The target is a bacterial DUF2750 domain-containing protein: MSEFAHDPSFQRFVEEAKTEGVVWTLADGEDLLVVESVEFEETDVMPFWSNKADAQAHCSDEWENYKPEAIPLDVFCEGWLKEMYDDGVLIGTNWDESLNGPEVEPRELLEALALLQ

The starting binder is a nanobody, numbered sequentially along its chain: QVQLQESGGGLVQAGGSLRLSCAASGYPFYLLVMGWYRQAPGKEREFVAAILGGTDTNYADSVKGRFTISRDNAKNTVYLQMNSLKPEDTAVYYCAARGVLRRGPYDYWGQGTQVTVSS

This is the structural model for those sequences.
Amino acid sequence: MSEFAHDPSFQRFVEEAKTEGVVWTLADGEDLLVVESVEFEETDVMPFWSNKADAQAHCSDEWENYKPEAIPLDVFCEGWLKEMYDDGVLIGTNWDESLNGPEVEPRELLEALALLQ
Amino acid sequence: QVQLQESGGGLVQAGGSLRLSCAASGYPFYLLVMGWYRQAPGKEREFVAAILGGTDTNYADSVKGRFTISRDNAKNTVYLQMNSLKPEDTAVYYCAARGVLRRGPYDYWGQGTQVTVSS
């Protein structure tokens, strides 16, 4: 059982991603949005949202040049999570307006997505 | 190992159009950022355009409004549609790729295709 099993934002991410078949991150035409982990030294986190509107809500202030980038769920699980694991990159799932939320390891997220089929 | 093969270069008169293609292999195409660079004789290689995912694009100022980058994930191919060509667009055009999570310079390059724009 994931340590995030009781986190509502994580649960909503998993449920909505499986229902909609797509996840959303942010890109600025040159690069994907990456931030530093608050929990781990020298560790990058990429935030993802389970719907476009939530991702779009973060495209302001310092992130005003970013736009939502859709990734099909199968591509996310089969390609992106594997690359993030290899690169040591964590996933932020459904972070709120203050950027609070879980930092999830790729294997842990993949397991959660597979178990809730 | 990503392999990139450009095609579509040639001789065209000023004001004309040309479409470049670049086929990629050796890595899942949807995990690549694809781009075009060009190098005129005696000049340094310069950025032309890039495409992330499906719709997130970036262009050099000198080509905005005239060039369009696009990709076809089913064919593992990126395109550069070049319209309103000028003699200063004459260059060898290179296809380039890097992983979507990679930062910094592009890692993989094609051999290049010559575009010559005559007046």

All structures and effects on binding here are computed estimates, and none has been tested experimentally.

Our first mutant carries the binder swap Tyr27Arg, and its predicted effect on binding is a reduction against the reference, meaning the best design so far. Tyr27, in CDR1, hydrogen-bonds to Glu83 on a target helix. Arginine might seem a natural partner for glutamate, but the mutant cannot be placed reliably, which suggests that positive charge is no substitute for tyrosine here.

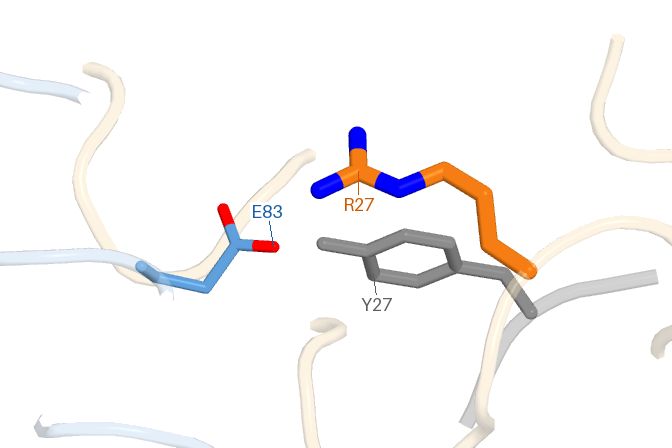
Tyr27Arg is shown beside target Glu83, with the old side chain gray, the new one orange and the target residue blue. In every panel, a dashed line is a polar contact in that particular model; the discussion ignores those that don't recur across predictions.

Introduced into CDR3, Arg98Tyr gives a predicted affinity that is severely compromised. Arg98 forms a salt bridge with target Asp31 and a hydrogen bond to the backbone of target Glu30. The mutant's position is uncertain, but neutral tyrosine cannot make that salt bridge, so we probably lose an anchor on this acidic loop.

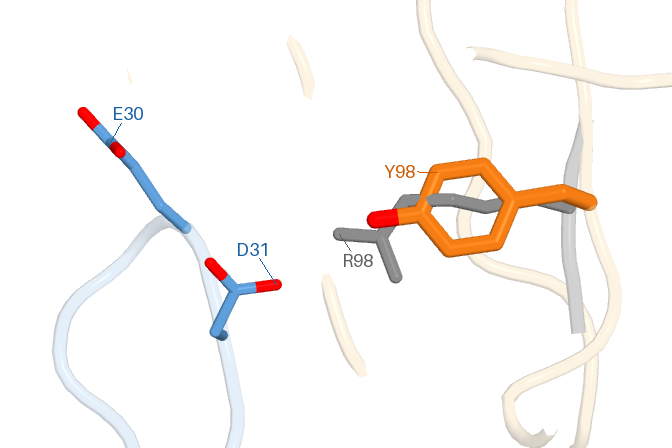
Arg98Tyr is laid onto the reference's pose, beside target Glu30 and Asp31.

Gly53His + Val100His greatly weakens modeled binding. In the reference, Gly53 of CDR2 only grazes target Glu69, while Val100 of CDR3 rests against target Trp80. No dependable complex emerges with the histidines. Either ring could crowd its site, and we cannot separate their effects.

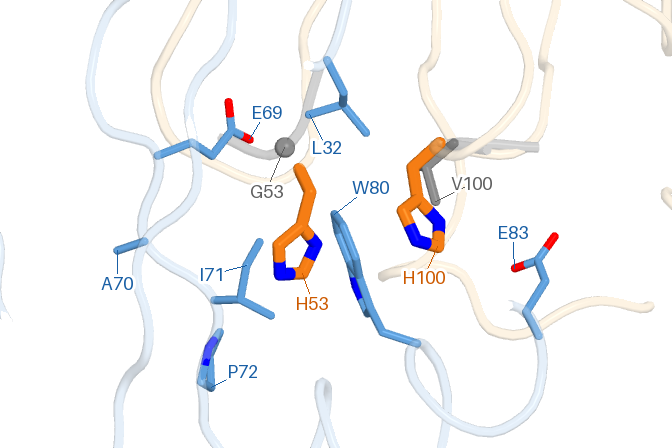
Gly53His + Val100His appears among target residues including Glu69, Trp80 and Glu83.

The computed effect of Asp56Met + Leu101His, judged against the reference, is a large reduction in binding. Binder Asp56 touches target Ala27, hydrogen-bonds to the Gly29 backbone and pairs with Lys67, although it sits near the like charge of Glu69. Binder Leu101 nestles against target Met46, Glu83 and Met84. The mutant has no trustworthy placement, perhaps because it both gives up a salt bridge and puts a polar ring among methionines.

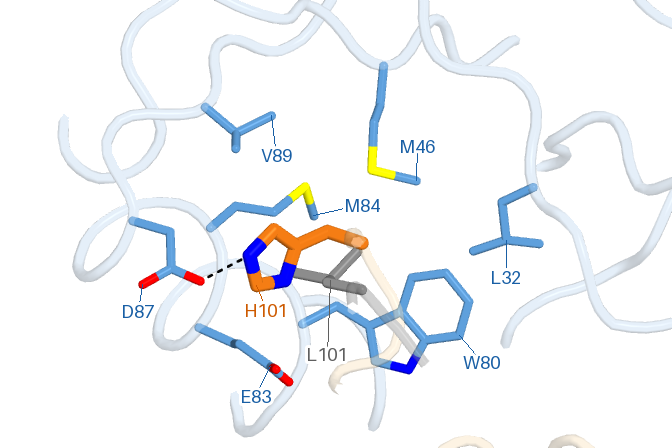
Leu101His is drawn with target residues including Met46, Glu83 and Met84.

With Gly54Leu + Arg103Glu, the expected affinity is compromised. Binder Gly54 merely brushes target Glu69, and binder Arg103 skims target Asp31, Leu32 and Val34. Such faint contacts explain little, and the new arrangement is unresolved. Added bulk at 54 or a negative charge near the acidic loop could be responsible.

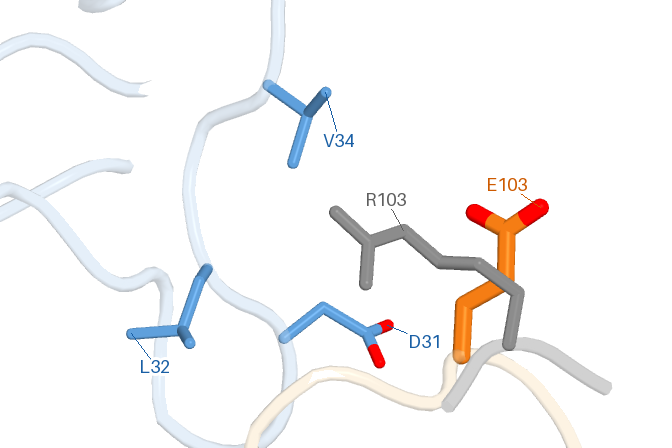
Arg103Glu is shown near target Asp31, Leu32 and Val34.

Tyr27His weakens predicted binding. Histidine keeps an aromatic ring and can form hydrogen bonds, but it is shorter than tyrosine and may not reach target Glu83. Without a reliable model of this complex, that remains an inference.

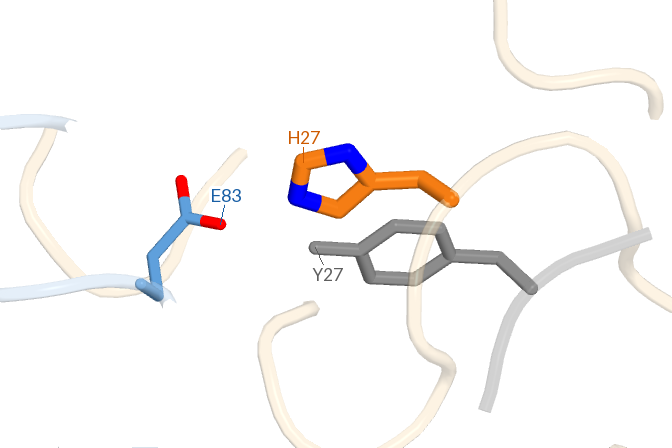
Tyr27His appears beside target Glu83.

The predicted effect of Thr57Lys on binding is neutral. A glancing contact with target Gly29 gives way to an equally faint one with target Lys67. Neither side chain seems to contribute much, and we keep the threonine.

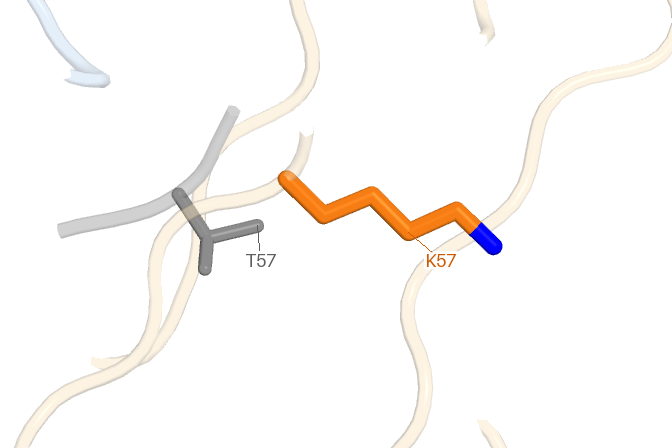
Thr57Lys is shown with no target residue close enough to draw.

At the same position, Thr57Gln gives a modeled affinity that is essentially conserved. Glutamine makes no lasting contact with the target, which again suggests a tolerant site at the edge of the interface. The starting design remains our reference.

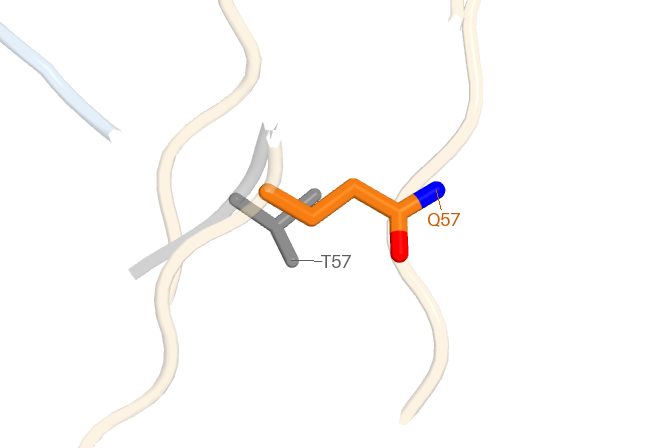
Thr57Gln appears without any target residue in drawing range.

Val100Tyr weakens computed binding. Where valine meets target Trp80, tyrosine also reaches Met46 and Met84 and hydrogen-bonds to Asp87. But binder Leu101 shifts from target Met46 and Glu83 toward Asp87 and Val89, and binder Leu31 loses target Gly79. The large ring apparently gains its contacts at the expense of other binder residues.

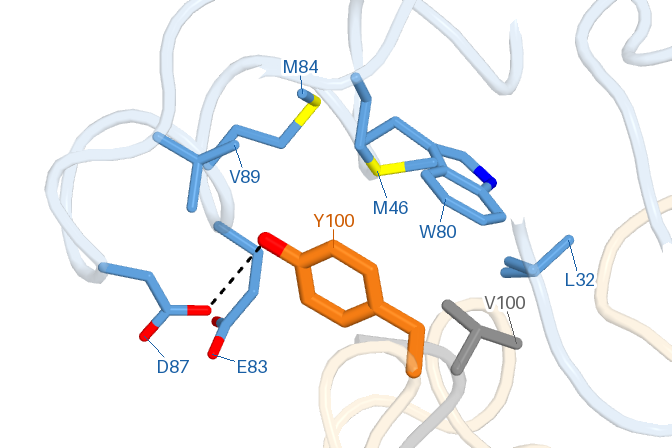
Val100Tyr is drawn among target residues including Met46, Trp80, Met84 and Asp87.

Judged against the reference, the effect of Tyr30Glu is an improvement in predicted binding. Both side chains lie against target Val75, so the local contact does not explain the gain. Elsewhere, binder Val33 now meets target Glu30 and binder Leu52 meets target Glu69, while binder Asp56 loses its hydrogen bond to target Gly29. The nanobody may be settling into a better fit. This mutant becomes the reference.

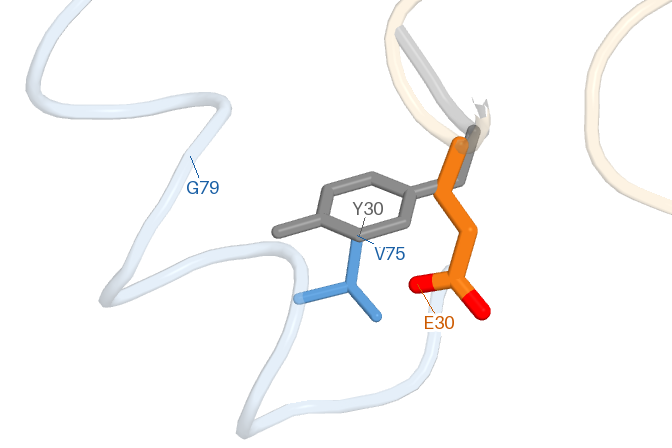
Tyr30Glu is shown with target Val75 and Gly79.

Introduced into that design, Val33Lys + Asp56Gln + Leu101Phe gives a much lower expected affinity. In the reference, Val33 contacts target Glu30, Asp56 lies against target Gly29, and Leu101 fits among target Met46, Trp80, Glu83 and Met84. The mutant finds no convincing orientation. Lysine or phenylalanine may be too large for its site, but no single swap can take the blame.

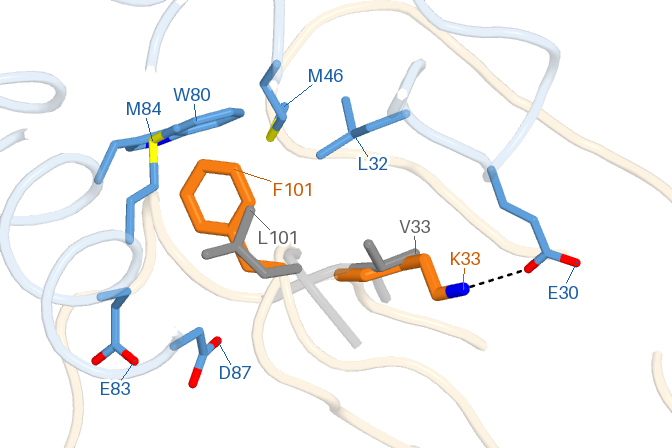
Val33Lys + Leu101Phe appears with target residues including Glu30, Met46, Trp80 and Met84.

Tyr27Asn reduces modeled binding. The short asparagine has no persistent target contact, so the hydrogen bond to target Glu83 disappears, and binder Leu101 also slips off target Trp80. With arginine and histidine falling short too, tyrosine's particular shape and reach seem to matter.

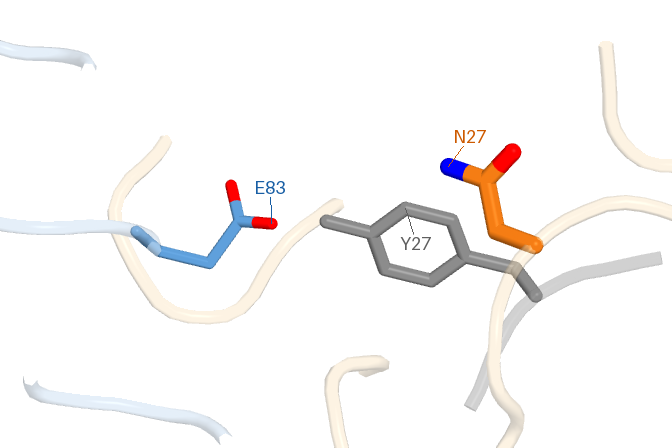
Tyr27Asn is drawn with target Glu83.

The effect of Asp56Glu + Asn58Arg on computed binding is an improvement. The longer Glu56 lies against target Ala27, Lys67 and Glu69, and its backbone hydrogen-bonds to Glu69, as does that of binder Thr55, although the like charges remain close. At 58, asparagine's hydrogen bond to target Glu30 becomes a salt bridge, and the arginine also leans on target Gly29. Either swap could supply the gain, and both enter the reference.

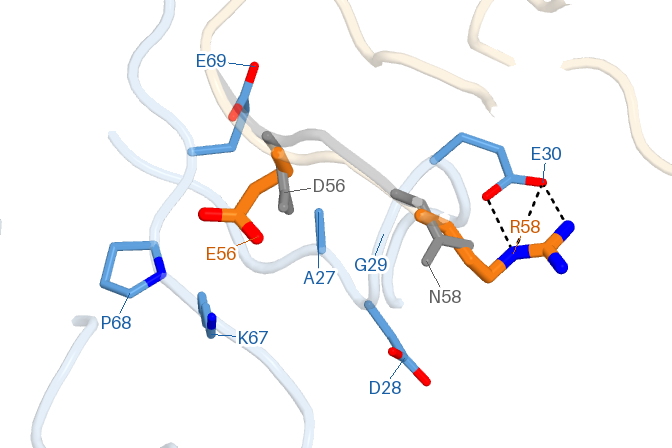
Asp56Glu + Asn58Arg is shown with target residues including Ala27, Glu30, Lys67 and Glu69.

With Leu31Gly + Arg103His, predicted affinity is badly compromised. Binder Leu31 covers target Gly79 and Trp80, which glycine hardly reaches, while position 103 stays peripheral. The binder also loses the hydrogen bond from Tyr27 to target Glu83, along with the contacts of Val33 with target Glu30 and Glu56 with target Lys67. Removing the leucine looks the likelier cause, though it is not tested alone.

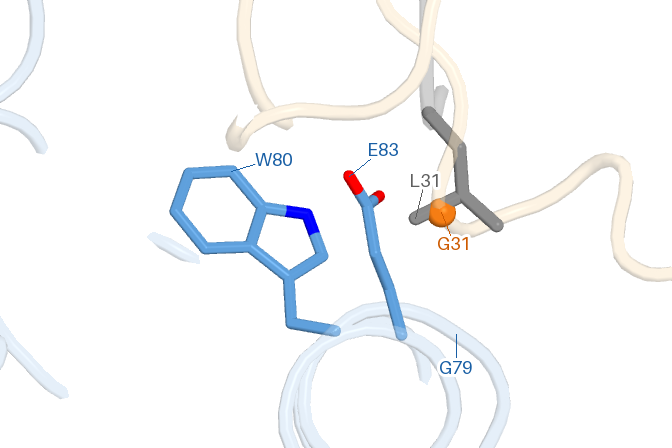
Leu31Gly appears beside target Gly79, Trp80 and Glu83.

Glu30Ile + Val33Lys + Arg103Met sharply weakens expected binding. In the reference, the binder's Glu30 sits against target Val75, its Val33 meets the target's Glu30, and its Arg103 just grazes target Val34. The mutant cannot be positioned with confidence. Lysine at 33 again accompanies a large loss despite the nearby acid, but again it comes with other swaps.

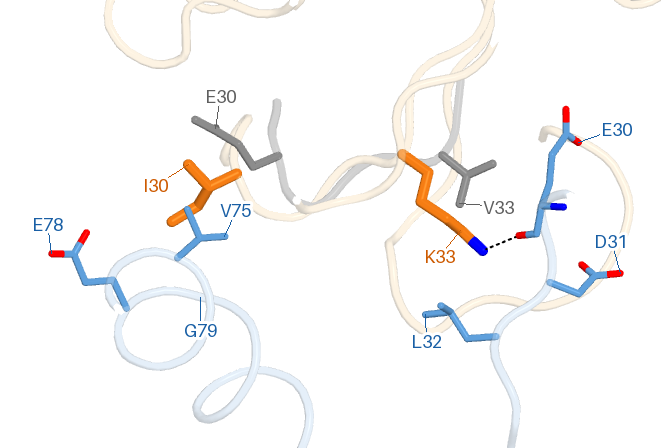
Glu30Ile + Val33Lys is drawn with target residues including Glu30, Asp31 and Val75.

Against the reference, the predicted effect of Glu56Asn + Thr57Leu + Val100Ile is a large improvement in binding. Asn56 keeps the contact with target Ala27 and hydrogen-bonds to target Glu69 and the Pro68 backbone, plausibly turning repulsion into attraction. Leu57, like threonine, only brushes target Gly29. Ile100 stays on target Trp80, and neighboring Leu101 gains target Asp87, while the backbones of binder Gly54 and Thr55 lose their hydrogen bonds to Glu69. Position 56 offers the clearest chemical explanation, but no swap is isolated, and all three are kept.

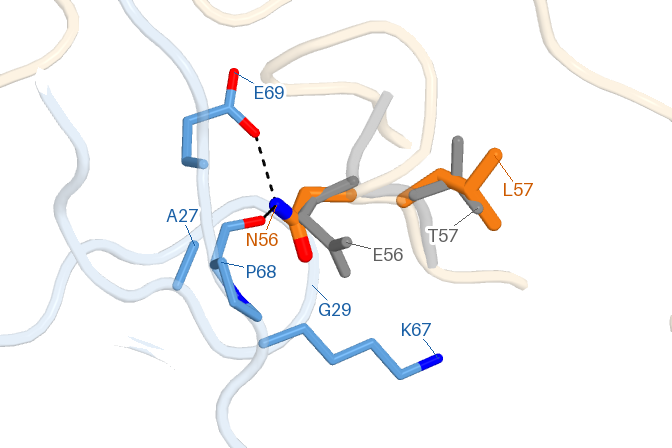
Glu56Asn + Thr57Leu is shown with target Ala27, Gly29, Lys67, Pro68 and Glu69.

The best design overall therefore carries Tyr30Glu + Asp56Asn + Thr57Leu + Asn58Arg + Val100Ile. Its interface is modeled with confidence, and it is predicted to bind far better than the start.

Here is its sequence: QVQLQESGGGLVQAGGSLRLSCAASGYPFELLVMGWYRQAPGKEREFVAAILGGTNLRYADSVKGRFTISRDNAKNTVYLQMNSLKPEDTAVYYCAARGILRRGPYDYWGQGTQVTVSS

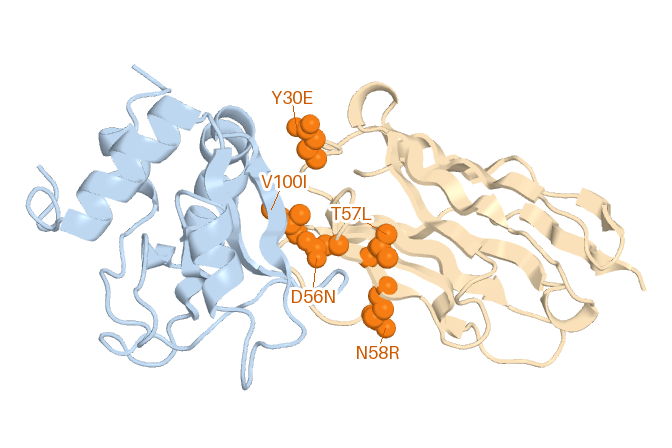
The whole final complex shows the target in pale blue and the binder in pale orange, with side chains that differ from the start as orange spheres.

So what does this target want from a binder? Around the target's Trp80, Met46 and Met84, the predictions favor branched, nonpolar side chains: leucine at binder positions 31 and 101, and isoleucine or valine at 100. Beside them, they favor Tyr27 for its hydrogen bond to target Glu83, and glutamate over tyrosine at binder position 30.

Along the acidic loop, they favor Arg58 and Arg98 as partners for target Glu30 and Asp31, with the binder's Val33, Ala50 and Leu52 nestled against that glutamate. Near target Glu69, the favored design has a short, neutral hydrogen-bond donor, Asn56, while position 57 seems to accept varied side chains.

The predictions argue against replacing Tyr27 or Arg98 and against a bulky ring at 100. More tentatively, because these swaps come only in combinations, they also disfavor glycine at 31, lysine at 33, rings at 101, bulk at 53 or 54, and the loss of Arg103.